The binder covers a surface of the endolytic peptidoglycan transglycosylase RlpA that is built mostly from loops and short strands, with a small helical segment. Aromatic and aliphatic side chains lie there among charged groups and exposed backbone. The binder is a helical miniprotein of 94 residues.

Target sequence: MTKTLTTAALLMTLLPIAFESQARPNPGHTQKGMASYYHDSLHGQKTASGQRYSKNRLSAAHKTLPLGTQIRVTDTLTGNSIVVRVNDRGPFVKGRIVDLSREAASELGMIKRGVTSVKLEVLSLPPRHDS

Starting binder: SNWVLYALLNTIGTAIYIGDDKEVLEGTDMFMREMIRQGEASGDPEDKELAKALKKLLKKRGKYKPRELIKKLIKVLKKYGQTEFVKILEDILQ

Predicted structure:
């Protein structure tokens, strides 16, 4: 019983990374937190969407937004914004709400800082899976 | 597909880049635990042996500084032929 709870808690916390239920907030929904960007070594690797990550394209990772969601990410320090589409899951670190492609981070002006405070706004959702 | 493991490698890579040691340790911990979960669920005996080796490393993780832990992880992954993850982790440490 006691060992079962600890083991189950570990499995439950790790399993949801892969199977976390998607949130479908309305357009206009906002979230605040920290943003970072992909390490270059991930270029070419498959994302959760099945697309390959490209450091040269505009894209983002988010834990729960539907894949295909379009978001505006605004750096709260500078007021700069970019629009990107979610094609991956993550980041899996407390307080981080979005990982940007390197190109998106460059356009936002955050490369040297590595991490910055952002406001994320949902602009549009992908179609639901059924026809 | 191994997108979960790649997402965890990205977490480690960004943590290394910004110098967040706590985040490096947490991301590496999560990566090892996910590989253990996959290896224990696998029908392949070699994947089960990799999971065993990772469990041993996980128990000892407190002995190592963040980059040292990643180097130990690379050594285990090399032994079990995990060449793509090794390449990514080596690039992250450069």
């Amino acid at each position: 019983m006691t060992k079962t709870l600890t083991t189950a808690a570990l499995l439950m916390t790790l399993l949801p990374i892969a199977f976390e239920s998607q949130a479908r907030p309305n357009p206009g929904h906002t979230q605040k937190g920290m943003a970072s960007y992909y390490h270059d070594s991930l270029h070419g690797q498959k994302t959760a969407s099945g697309q390959r990550y490209s450091k040269n394209r505009l894209s983002a990772a988010h834990k729960t937004l539907p894949l295909g969601t379009q978001i505006r990410v605004t750096d709260t320090l500078t007021g700069n914004s970019i629009v990107v589409r979610v094609n991956d899951r993550g980041p899996f670190v407390k307080g981080r709400i979005v990982d940007l492609s390197r190109e998106a981070a460059s356009e936002l002006g955050m490369i040297k800082r590595g991490v910055t405070s952002v406001k994320l706004e949902v602009l549009s959702l992908p179609p639901r899976h059924d026809s | 597909s191994n997108w979960v493991l790649y997402a965890l490698l990205n977490t480690i890579g960004t943590a290394i880049y910004i110098g967040d040691d706590k985040e490096v340790l947490e991301g590496t911990d999560m990566f090892m635990r996910e590989m253990i979960r996959q290896g224990e669920a696998s029908g392949d005996p070699e994947d089960k042996e990799l999971a065993k080796a990772l469990k041993k490393l996980l128990k000892k993780r407190g002995k190592y500084k963040p980059r040292e832990l990643i180097k130990k992880l690379i050594k285990v992954l090399k032994k079990y032929g995990q060449t793509e993850f090794v390449k990514i982790l080596e690039d992250i440490l450069q």

The binder's helix 1 meets target residues including Tyr38, Leu42, Phe92 and Val93. Helix 2 reaches target Arg96, and helix 5 lies against target His39, Ser41 and Gln45. All structures and binding changes here are computed from predicted interfaces, not measured. Each mutant of the binder is made from, and compared with, the incumbent, the best design so far.

## Mutant 1: Tyr6 and Ile88

In p.Tyr6Gln + p.Ile88Thr, the original tyrosine rests on target Leu42 and Gln45 and hydrogen-bonds to the latter, which the isoleucine also touches. Predicted affinity is lower than for the starting design. No reliable pose emerges, but both replacements are smaller and more polar, and probably cover this patch less well.

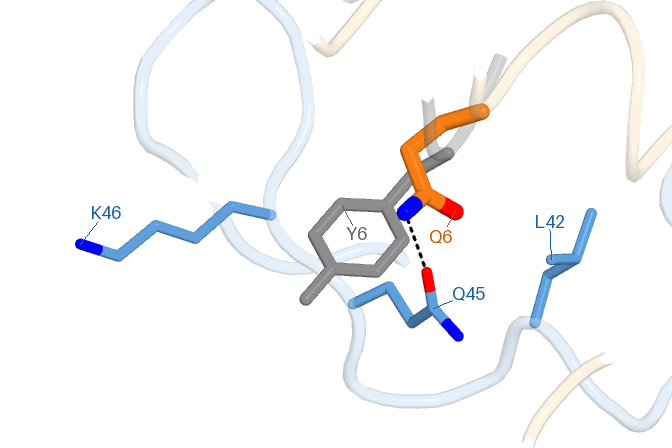
The p.Tyr6Gln site, with the old side chain gray, the new one orange, and target Leu42, Gln45 and Lys46 blue. Each close-up shows one of several predicted models, with close polar atoms joined by dashes; the text goes by what most predictions agree on, which may be fewer bonds.

## Mutant 2: Asn10 and Thr14

Binder Asn10 nestles against target Tyr38 and Leu42, hydrogen-bonding to Asp99 and the His39 backbone, while binder Thr14 grazes target Ser36, Tyr37 and Arg96. The pair p.Asn10His + p.Thr14Leu is strongly disfavored by the calculation. The mutant cannot be placed with confidence; a histidine ring may be unable to match the amide's hydrogen-bond geometry.

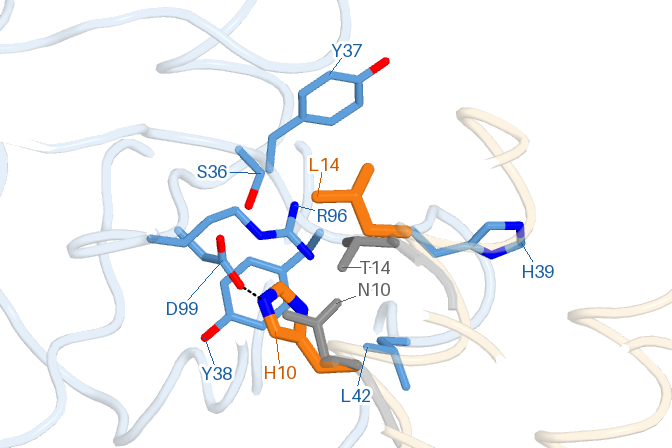
Mutations p.Asn10His + p.Thr14Leu near target Tyr38, His39, Arg96 and Asp99.

## Mutant 3: Leu8 and Arg33

The mutations p.Leu8Arg + p.Arg33Glu replace a leucine lying on target Phe92 and an arginine touching target Leu10. They are computed to be highly unfavorable. The new contacts are uncertain, though burying a charge where leucine meets the aromatic ring could be costly.

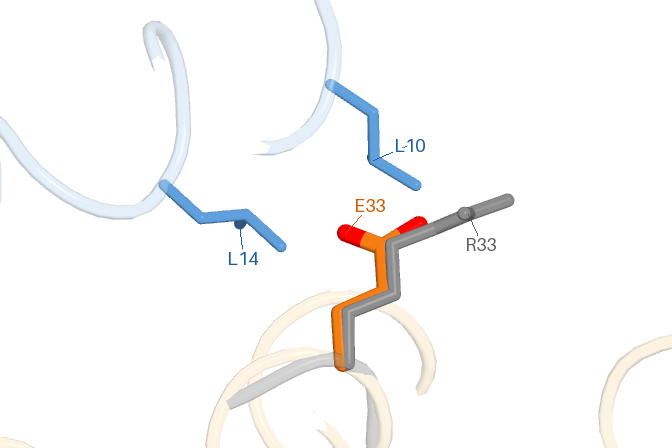
An overlay of p.Arg33Glu on the incumbent's pose, beside target Leu10 and Leu14.

## Mutant 4: Thr14 and Arg33

With p.Thr14His + p.Arg33Gln, the binder exchanges the threonine skimming target Ser36, Tyr37 and Arg96, and the arginine against target Leu10. The calculation disfavors the pair and yields no dependable pose. Both leucine and histidine enlarge binder position 14, so space may be limited there, but neither is tested alone.

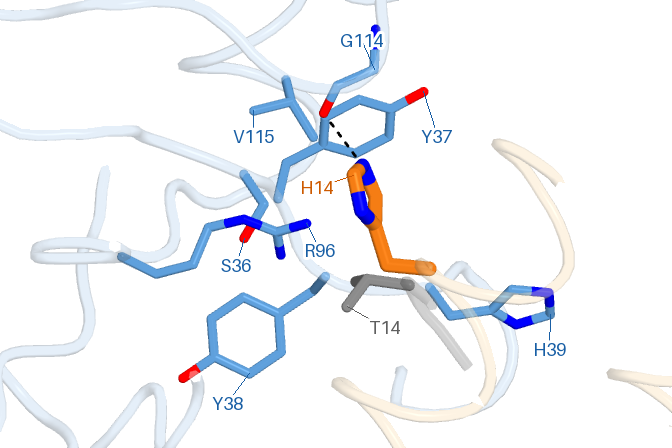
The p.Thr14His site among target Ser36, Tyr37, Tyr38 and Arg96.

## Mutant 5: Gly13 and Tyr17

Binder Gly13 just reaches target His39, and binder Tyr17 lies on target Gly114 while hydrogen-bonding to the Ile111 backbone. For p.Gly13Ala + p.Tyr17His, predicted affinity is lower. The interface is unresolved; histidine may fall short of the tyrosine's partner, or the added methyl may crowd the target.

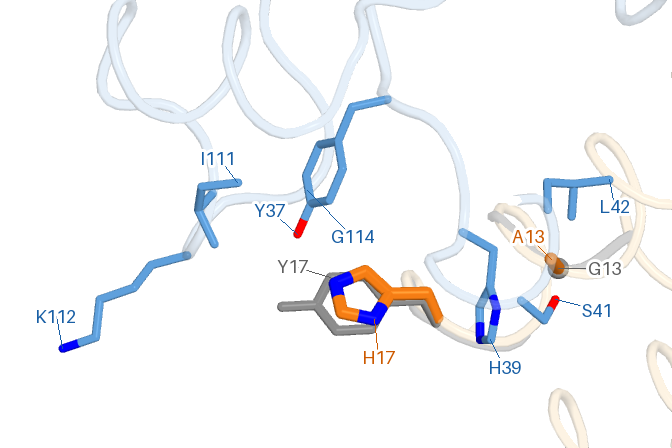
Mutations p.Gly13Ala + p.Tyr17His laid onto the incumbent's pose, near target His39, Ile111 and Gly114.

## Mutant 6: Ala7 and Asn10

The pair p.Ala7Ser + p.Asn10Asp alters an alanine against target Phe92 and the asparagine bonded to target His39 and Asp99. It is computed to be strongly unfavorable, with no trustworthy pose. Aspartate keeps asparagine's shape but lacks its hydrogen-bond donor and would plausibly repel target Asp99. Serine also brings polarity to a nonpolar contact.

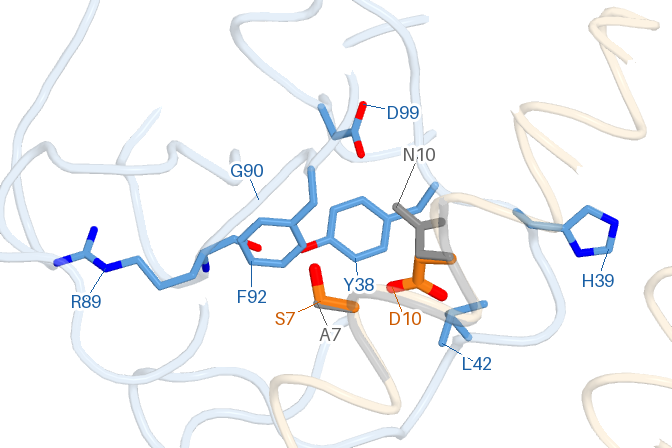
Mutations p.Ala7Ser + p.Asn10Asp superposed on the incumbent's pose, with target His39, Phe92 and Asp99.

## Mutant 7: Glu23 and Arg37

Binder Glu23 touches target Val93 and forms a salt bridge with Arg96, whereas binder Arg37 only brushes target Leu11. Predicted affinity is much lower for p.Glu23Thr + p.Arg37Tyr. Its placement is uncertain, but a short, neutral threonine cannot keep the salt bridge, a likely part of the cost.

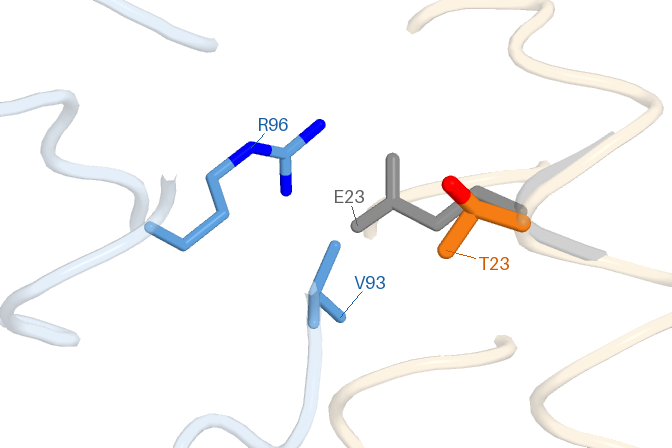
The p.Glu23Thr site opposite target Val93 and Arg96.

## Mutant 8: Tyr17 and Glu23

In p.Tyr17Phe + p.Glu23Lys, the residues replaced are the tyrosine bonded to the target's Ile111 backbone and the glutamate paired with target Arg96. The calculation strongly disfavors this mutant and settles on no pose. Phenylalanine lacks the bonding hydroxyl, and lysine would face a like charge; either could contribute.

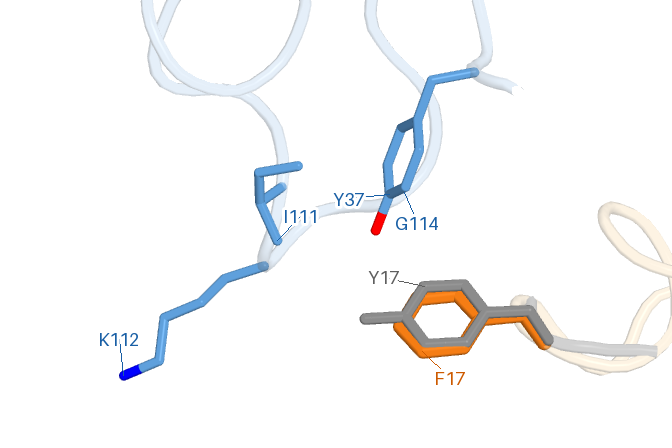
An overlay of p.Tyr17Phe on the incumbent's pose, near target Tyr37, Ile111 and Gly114.

## Mutant 9: Asn10 and Arg33

The combination p.Asn10Asp + p.Arg33Glu changes the amide engaging target His39 and Asp99, and the arginine beside target Leu10. Predicted affinity is far lower, and no contacts can be assigned. Repulsion from target Asp99 is again plausible, although the charge reversal at binder position 33 may share responsibility.

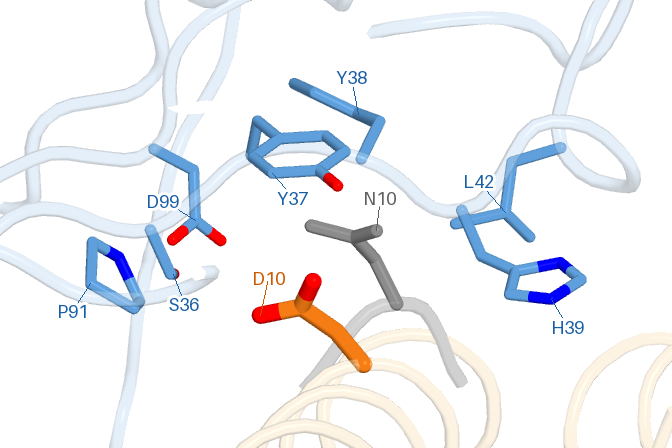
The p.Asn10Asp site with target Tyr38, His39, Leu42 and Asp99.

## Mutant 10: Tyr6 and Met30

Binder Tyr6 covers target Leu42 and Gln45, hydrogen-bonding to the glutamine, and binder Met30 grazes target Phe92. The pair p.Tyr6Phe + p.Met30Lys is strongly favored by the calculation, and this mutant becomes the incumbent.

In a shifted pose, binder Phe6 keeps the packing without the hydrogen bond, while binder Lys30 bonds to the backbone of target Phe92. The ring thus seems sufficient at position 6, and lysine offers a backbone carbonyl the donor that methionine lacks. The gain cannot be assigned to either mutation alone.

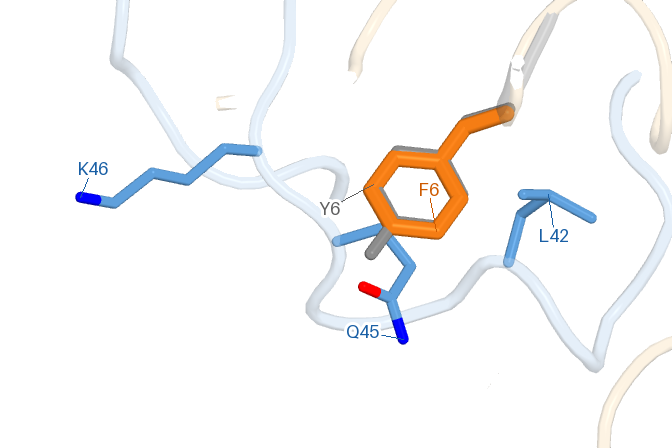
The p.Tyr6Phe site by target Leu42, Gln45 and Lys46, with the old binder laid onto the new pose.

## Mutant 11: Phe6 and Glu46

The mutations p.Phe6Tyr + p.Glu46Gln restore the hydroxyl to the ring on target Leu42 and Gln45 and neutralize a helix 3 residue with no steady target contact. They are computed to be very unfavorable, leaving the pose undefined. This hints that phenylalanine suits the site better, though an indirect effect of the helix 3 mutation remains possible.

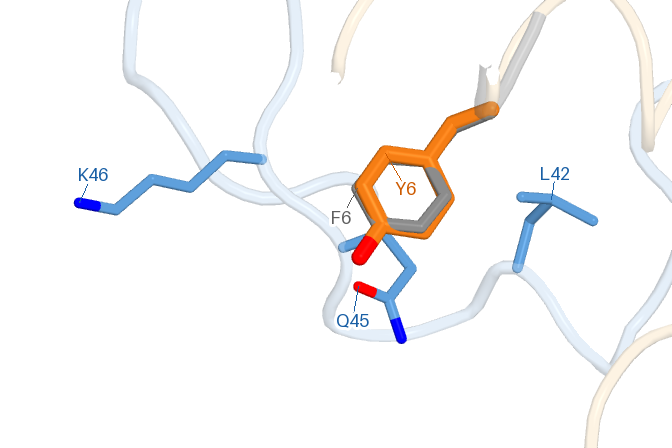
Mutation p.Phe6Tyr placed on the incumbent's pose, beside target Leu42, Gln45 and Lys46.

## Mutant 12: Tyr17 and Asp91

In p.Tyr17His + p.Asp91Ser, the outgoing tyrosine contacts target Ile111 and Gly114, and the aspartate rests on target Ser41. Predicted affinity is much lower. Binder His17 hydrogen-bonds to target Tyr37, and binder Ser91 merely skims target His39 and Ser41. The pose shifts, parting binder Trp3 from target Phe92 and binder Thr11 from target Val93, so the new bond may not repay the lost packing.

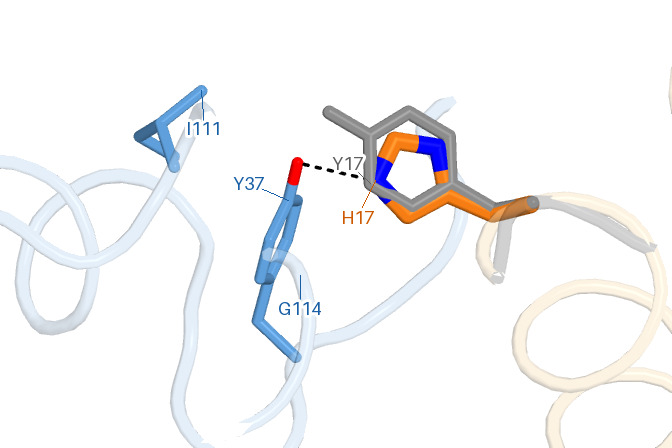
The p.Tyr17His site near target Tyr37, Ile111 and Gly114, with the old binder superposed on the new pose.

## Mutant 13: Asp47 and Ile88

Binder Asp47 has no persistent target partner, while binder Ile88 now sits against target Ser41, Leu42 and Gln45. The calculation heavily disfavors p.Asp47Met + p.Ile88Ser. No reliable arrangement is found, but as with threonine earlier, a small polar residue at position 88 probably gives up useful nonpolar contact.

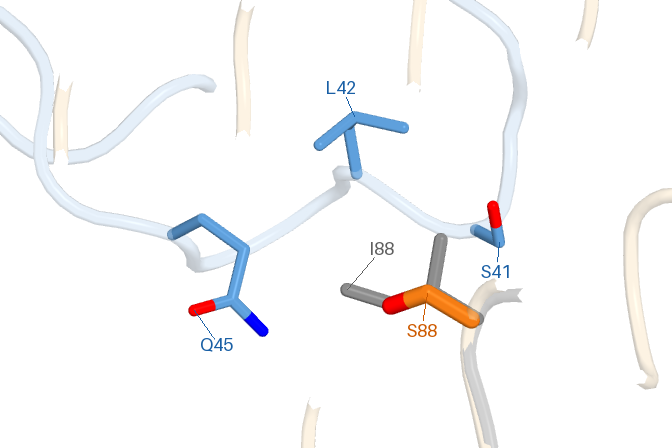
An overlay of p.Ile88Ser on the incumbent's pose, with target Ser41, Leu42 and Gln45.

## Mutant 14: Trp3 and Gly81

The pair p.Trp3Ile + p.Gly81His replaces a tryptophan spanning target Thr47, Ala48, Arg89 and Phe92, and a loop glycine without steady target contact. It is computed to be highly unfavorable. Binder Ile3 reaches only target Thr47 and Ala48, the histidine finds no lasting partner, and the shifted pose separates binder Ile88 from target Ser41. Isoleucine appears too small to cover what the indole does.

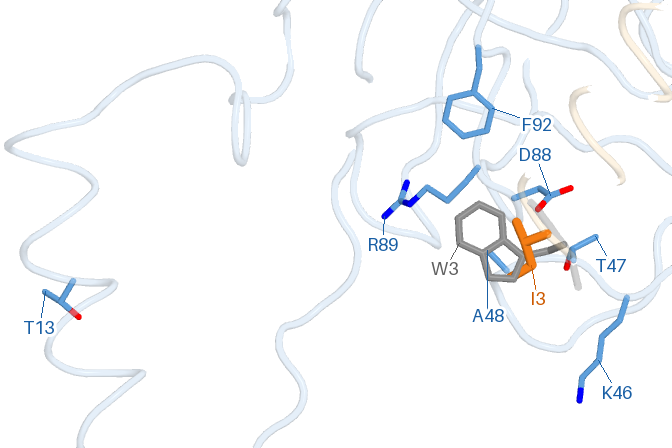
The p.Trp3Ile site among target Thr47, Ala48, Arg89 and Phe92.

## Mutant 15: Val4 and Arg37

Binder Val4 makes no steady target contact, and binder Arg37 now leans on target Met12. With p.Val4Leu + p.Arg37Ala, predicted affinity is essentially unchanged, and the incumbent stays.

The leucine reaches target Phe92, while the alanine has no stable partner. Binder Thr11 gains packing and a backbone hydrogen bond with target Phe92, and binder Thr14 meets target Tyr38. However, binder Trp3, Phe6 and Ile88 lose target Phe92, Leu42 and Ser41, respectively. Gains and losses seem to cancel.

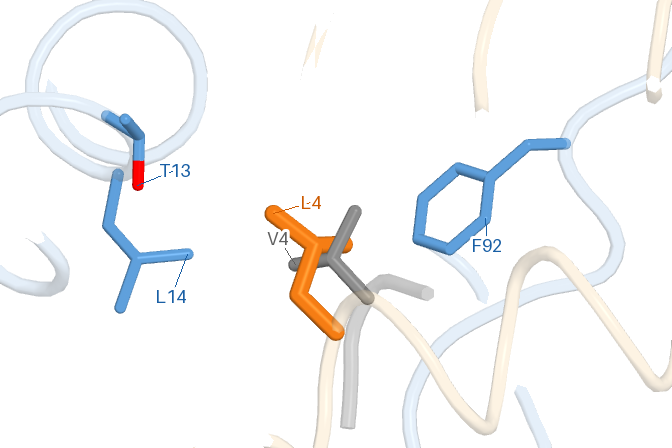
The p.Val4Leu site near target Thr13, Leu14 and Phe92.

## Mutant 16: Glu84 and Ile88

On helix 5, p.Glu84Gln + p.Ile88Lys changes a glutamate hydrogen-bonded to target Gln45 and the isoleucine against target Ser41, Leu42 and Gln45. The mutant is strongly disfavored by the calculation, and its contacts are indeterminate. Glutamine can still form hydrogen bonds, so suspicion falls more on the charged lysine beside target Leu42.

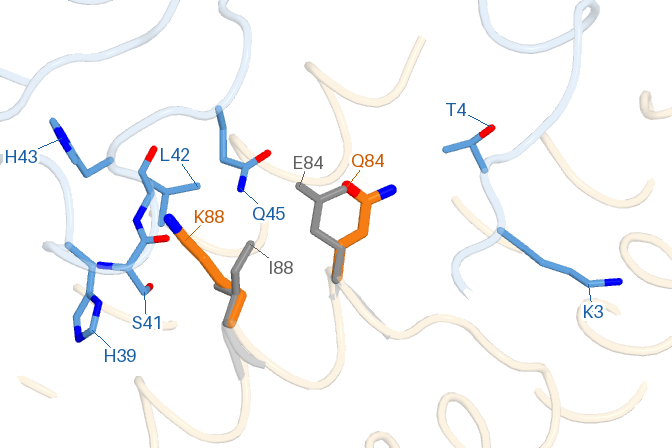
Mutations p.Glu84Gln + p.Ile88Lys laid onto the incumbent's pose, by target Ser41, Leu42 and Gln45.

## Mutant 17: Gly13 and Ala41

The mutations p.Gly13Gln + p.Ala41Leu enlarge a glycine that brushes target His39 and an alanine with no regular target contact. Predicted affinity is far lower, with no credible pose. As with alanine earlier, a side chain at binder position 13 may hinder the helix's close approach, though neither mutant isolates that effect.

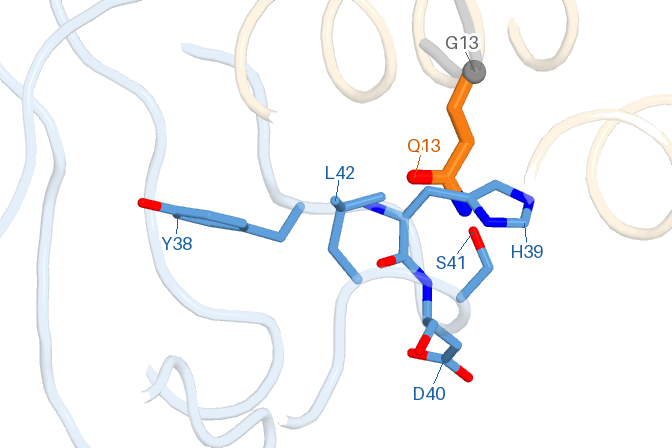
Mutation p.Gly13Gln superposed on the incumbent's pose, alongside target Tyr38 through Leu42.

## Mutant 18: Tyr17 and Glu23

Binder Tyr17 still contacts target Ile111 and Gly114, and binder Glu23 target Val93 and Arg96. The combination p.Tyr17His + p.Glu23Lys is computed to be strongly unfavorable. The pose is uncertain, but the result fits the earlier mutants at position 23, which likewise give up the charge complementary to target Arg96.

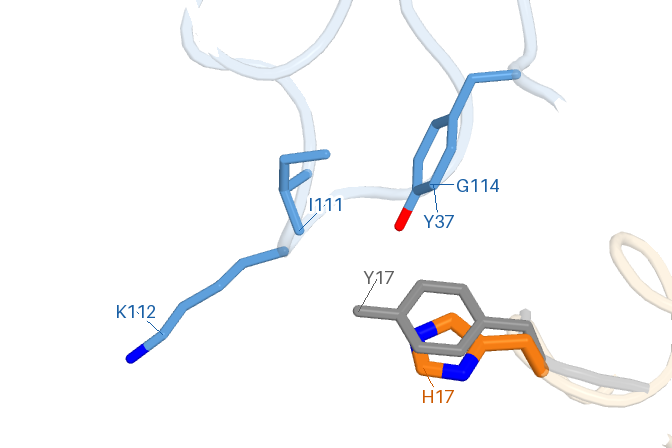
An overlay of p.Tyr17His on the incumbent's pose, with target Tyr37, Ile111 and Gly114.

## Mutant 19: Tyr17 and Asp91

The pair p.Tyr17Arg + p.Asp91Ser replaces the tyrosine at target Ile111 and Gly114, and the aspartate on target Ser41. Predicted affinity is higher, making this mutant the incumbent.

Binder Arg17 hydrogen-bonds to target Ser36 and the backbone of Tyr37 and Tyr38, and lies against Tyr37 and Gly114. Binder Ser91 only grazes target His39 and Ser41. As the pose shifts, binder Leu8 meets target Ile17, and binder Thr11 gains packing and a backbone hydrogen bond with target Phe92. Binder Trp3 and Ile18 lose target Phe92 and Gly114, respectively.

Mutant 12 differs only in having histidine at position 17, so arginine accounts for the advantage over that mutant. Its length and guanidinium donors probably let it engage polar groups beyond histidine's reach.

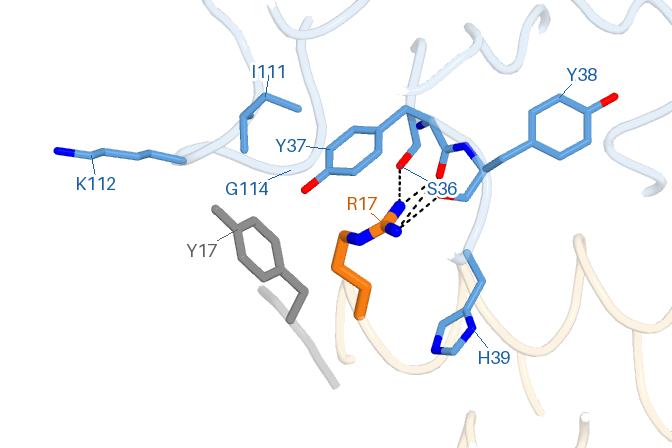
The p.Tyr17Arg site with target Ser36, Tyr37, Tyr38 and Gly114.

## The resulting binder

The best design overall is mutant 19, which carries p.Tyr6Phe + p.Tyr17Arg + p.Met30Lys + p.Asp91Ser. Its interface is modelled with confidence, and its predicted affinity is far higher than the starting design's.

Final binder: SNWVLFALLNTIGTAIRIGDDKEVLEGTDKFMREMIRQGEASGDPEDKELAKALKKLLKKRGKYKPRELIKKLIKVLKKYGQTEFVKILESILQ

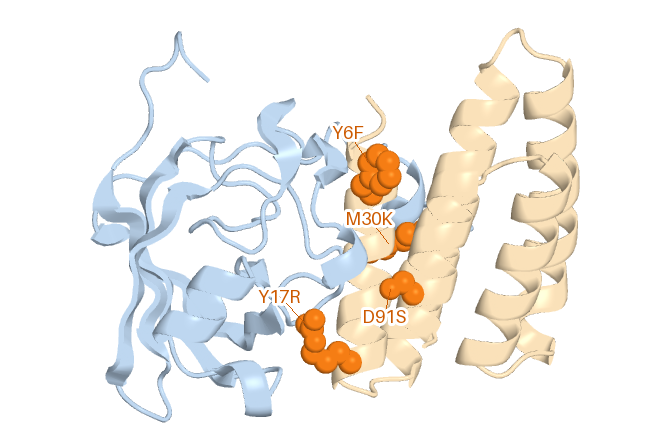
The final complex, with the target pale blue, the binder pale orange, and side chains that differ from the start as orange spheres.

## What the surface asks of a binder

The predictions favor a first helix that combines nonpolar packing with well-placed hydrogen-bond donors. For packing, they favor a broad ring at binder position 3 over target Thr47, Ala48 and Arg89, phenylalanine at 6 against target Leu42 and Gln45, and nonpolar residues at 7 and 8 on target Phe92. For hydrogen bonds, they favor asparagine at 10 for target His39 and Asp99, threonines at 11 and 14 for target Phe92 and Arg96, and arginine at 17 for target Ser36 through Tyr38.

On the other helices, the preferred design has an acid at 23 facing target Arg96, lysine at 30 bonded to the target's Phe92 backbone, and glutamate at 84 and isoleucine at 88 beside target Gln45.

Because the mutations come in pairs, advice on single positions is inferred. With that caution, the predictions argue against shrinking binder position 3, putting aspartate or histidine at 10, adding bulk at 13 or 14, using histidine at 17, removing the negative charge at 23, and placing polar or charged side chains at 7, 8 or 88.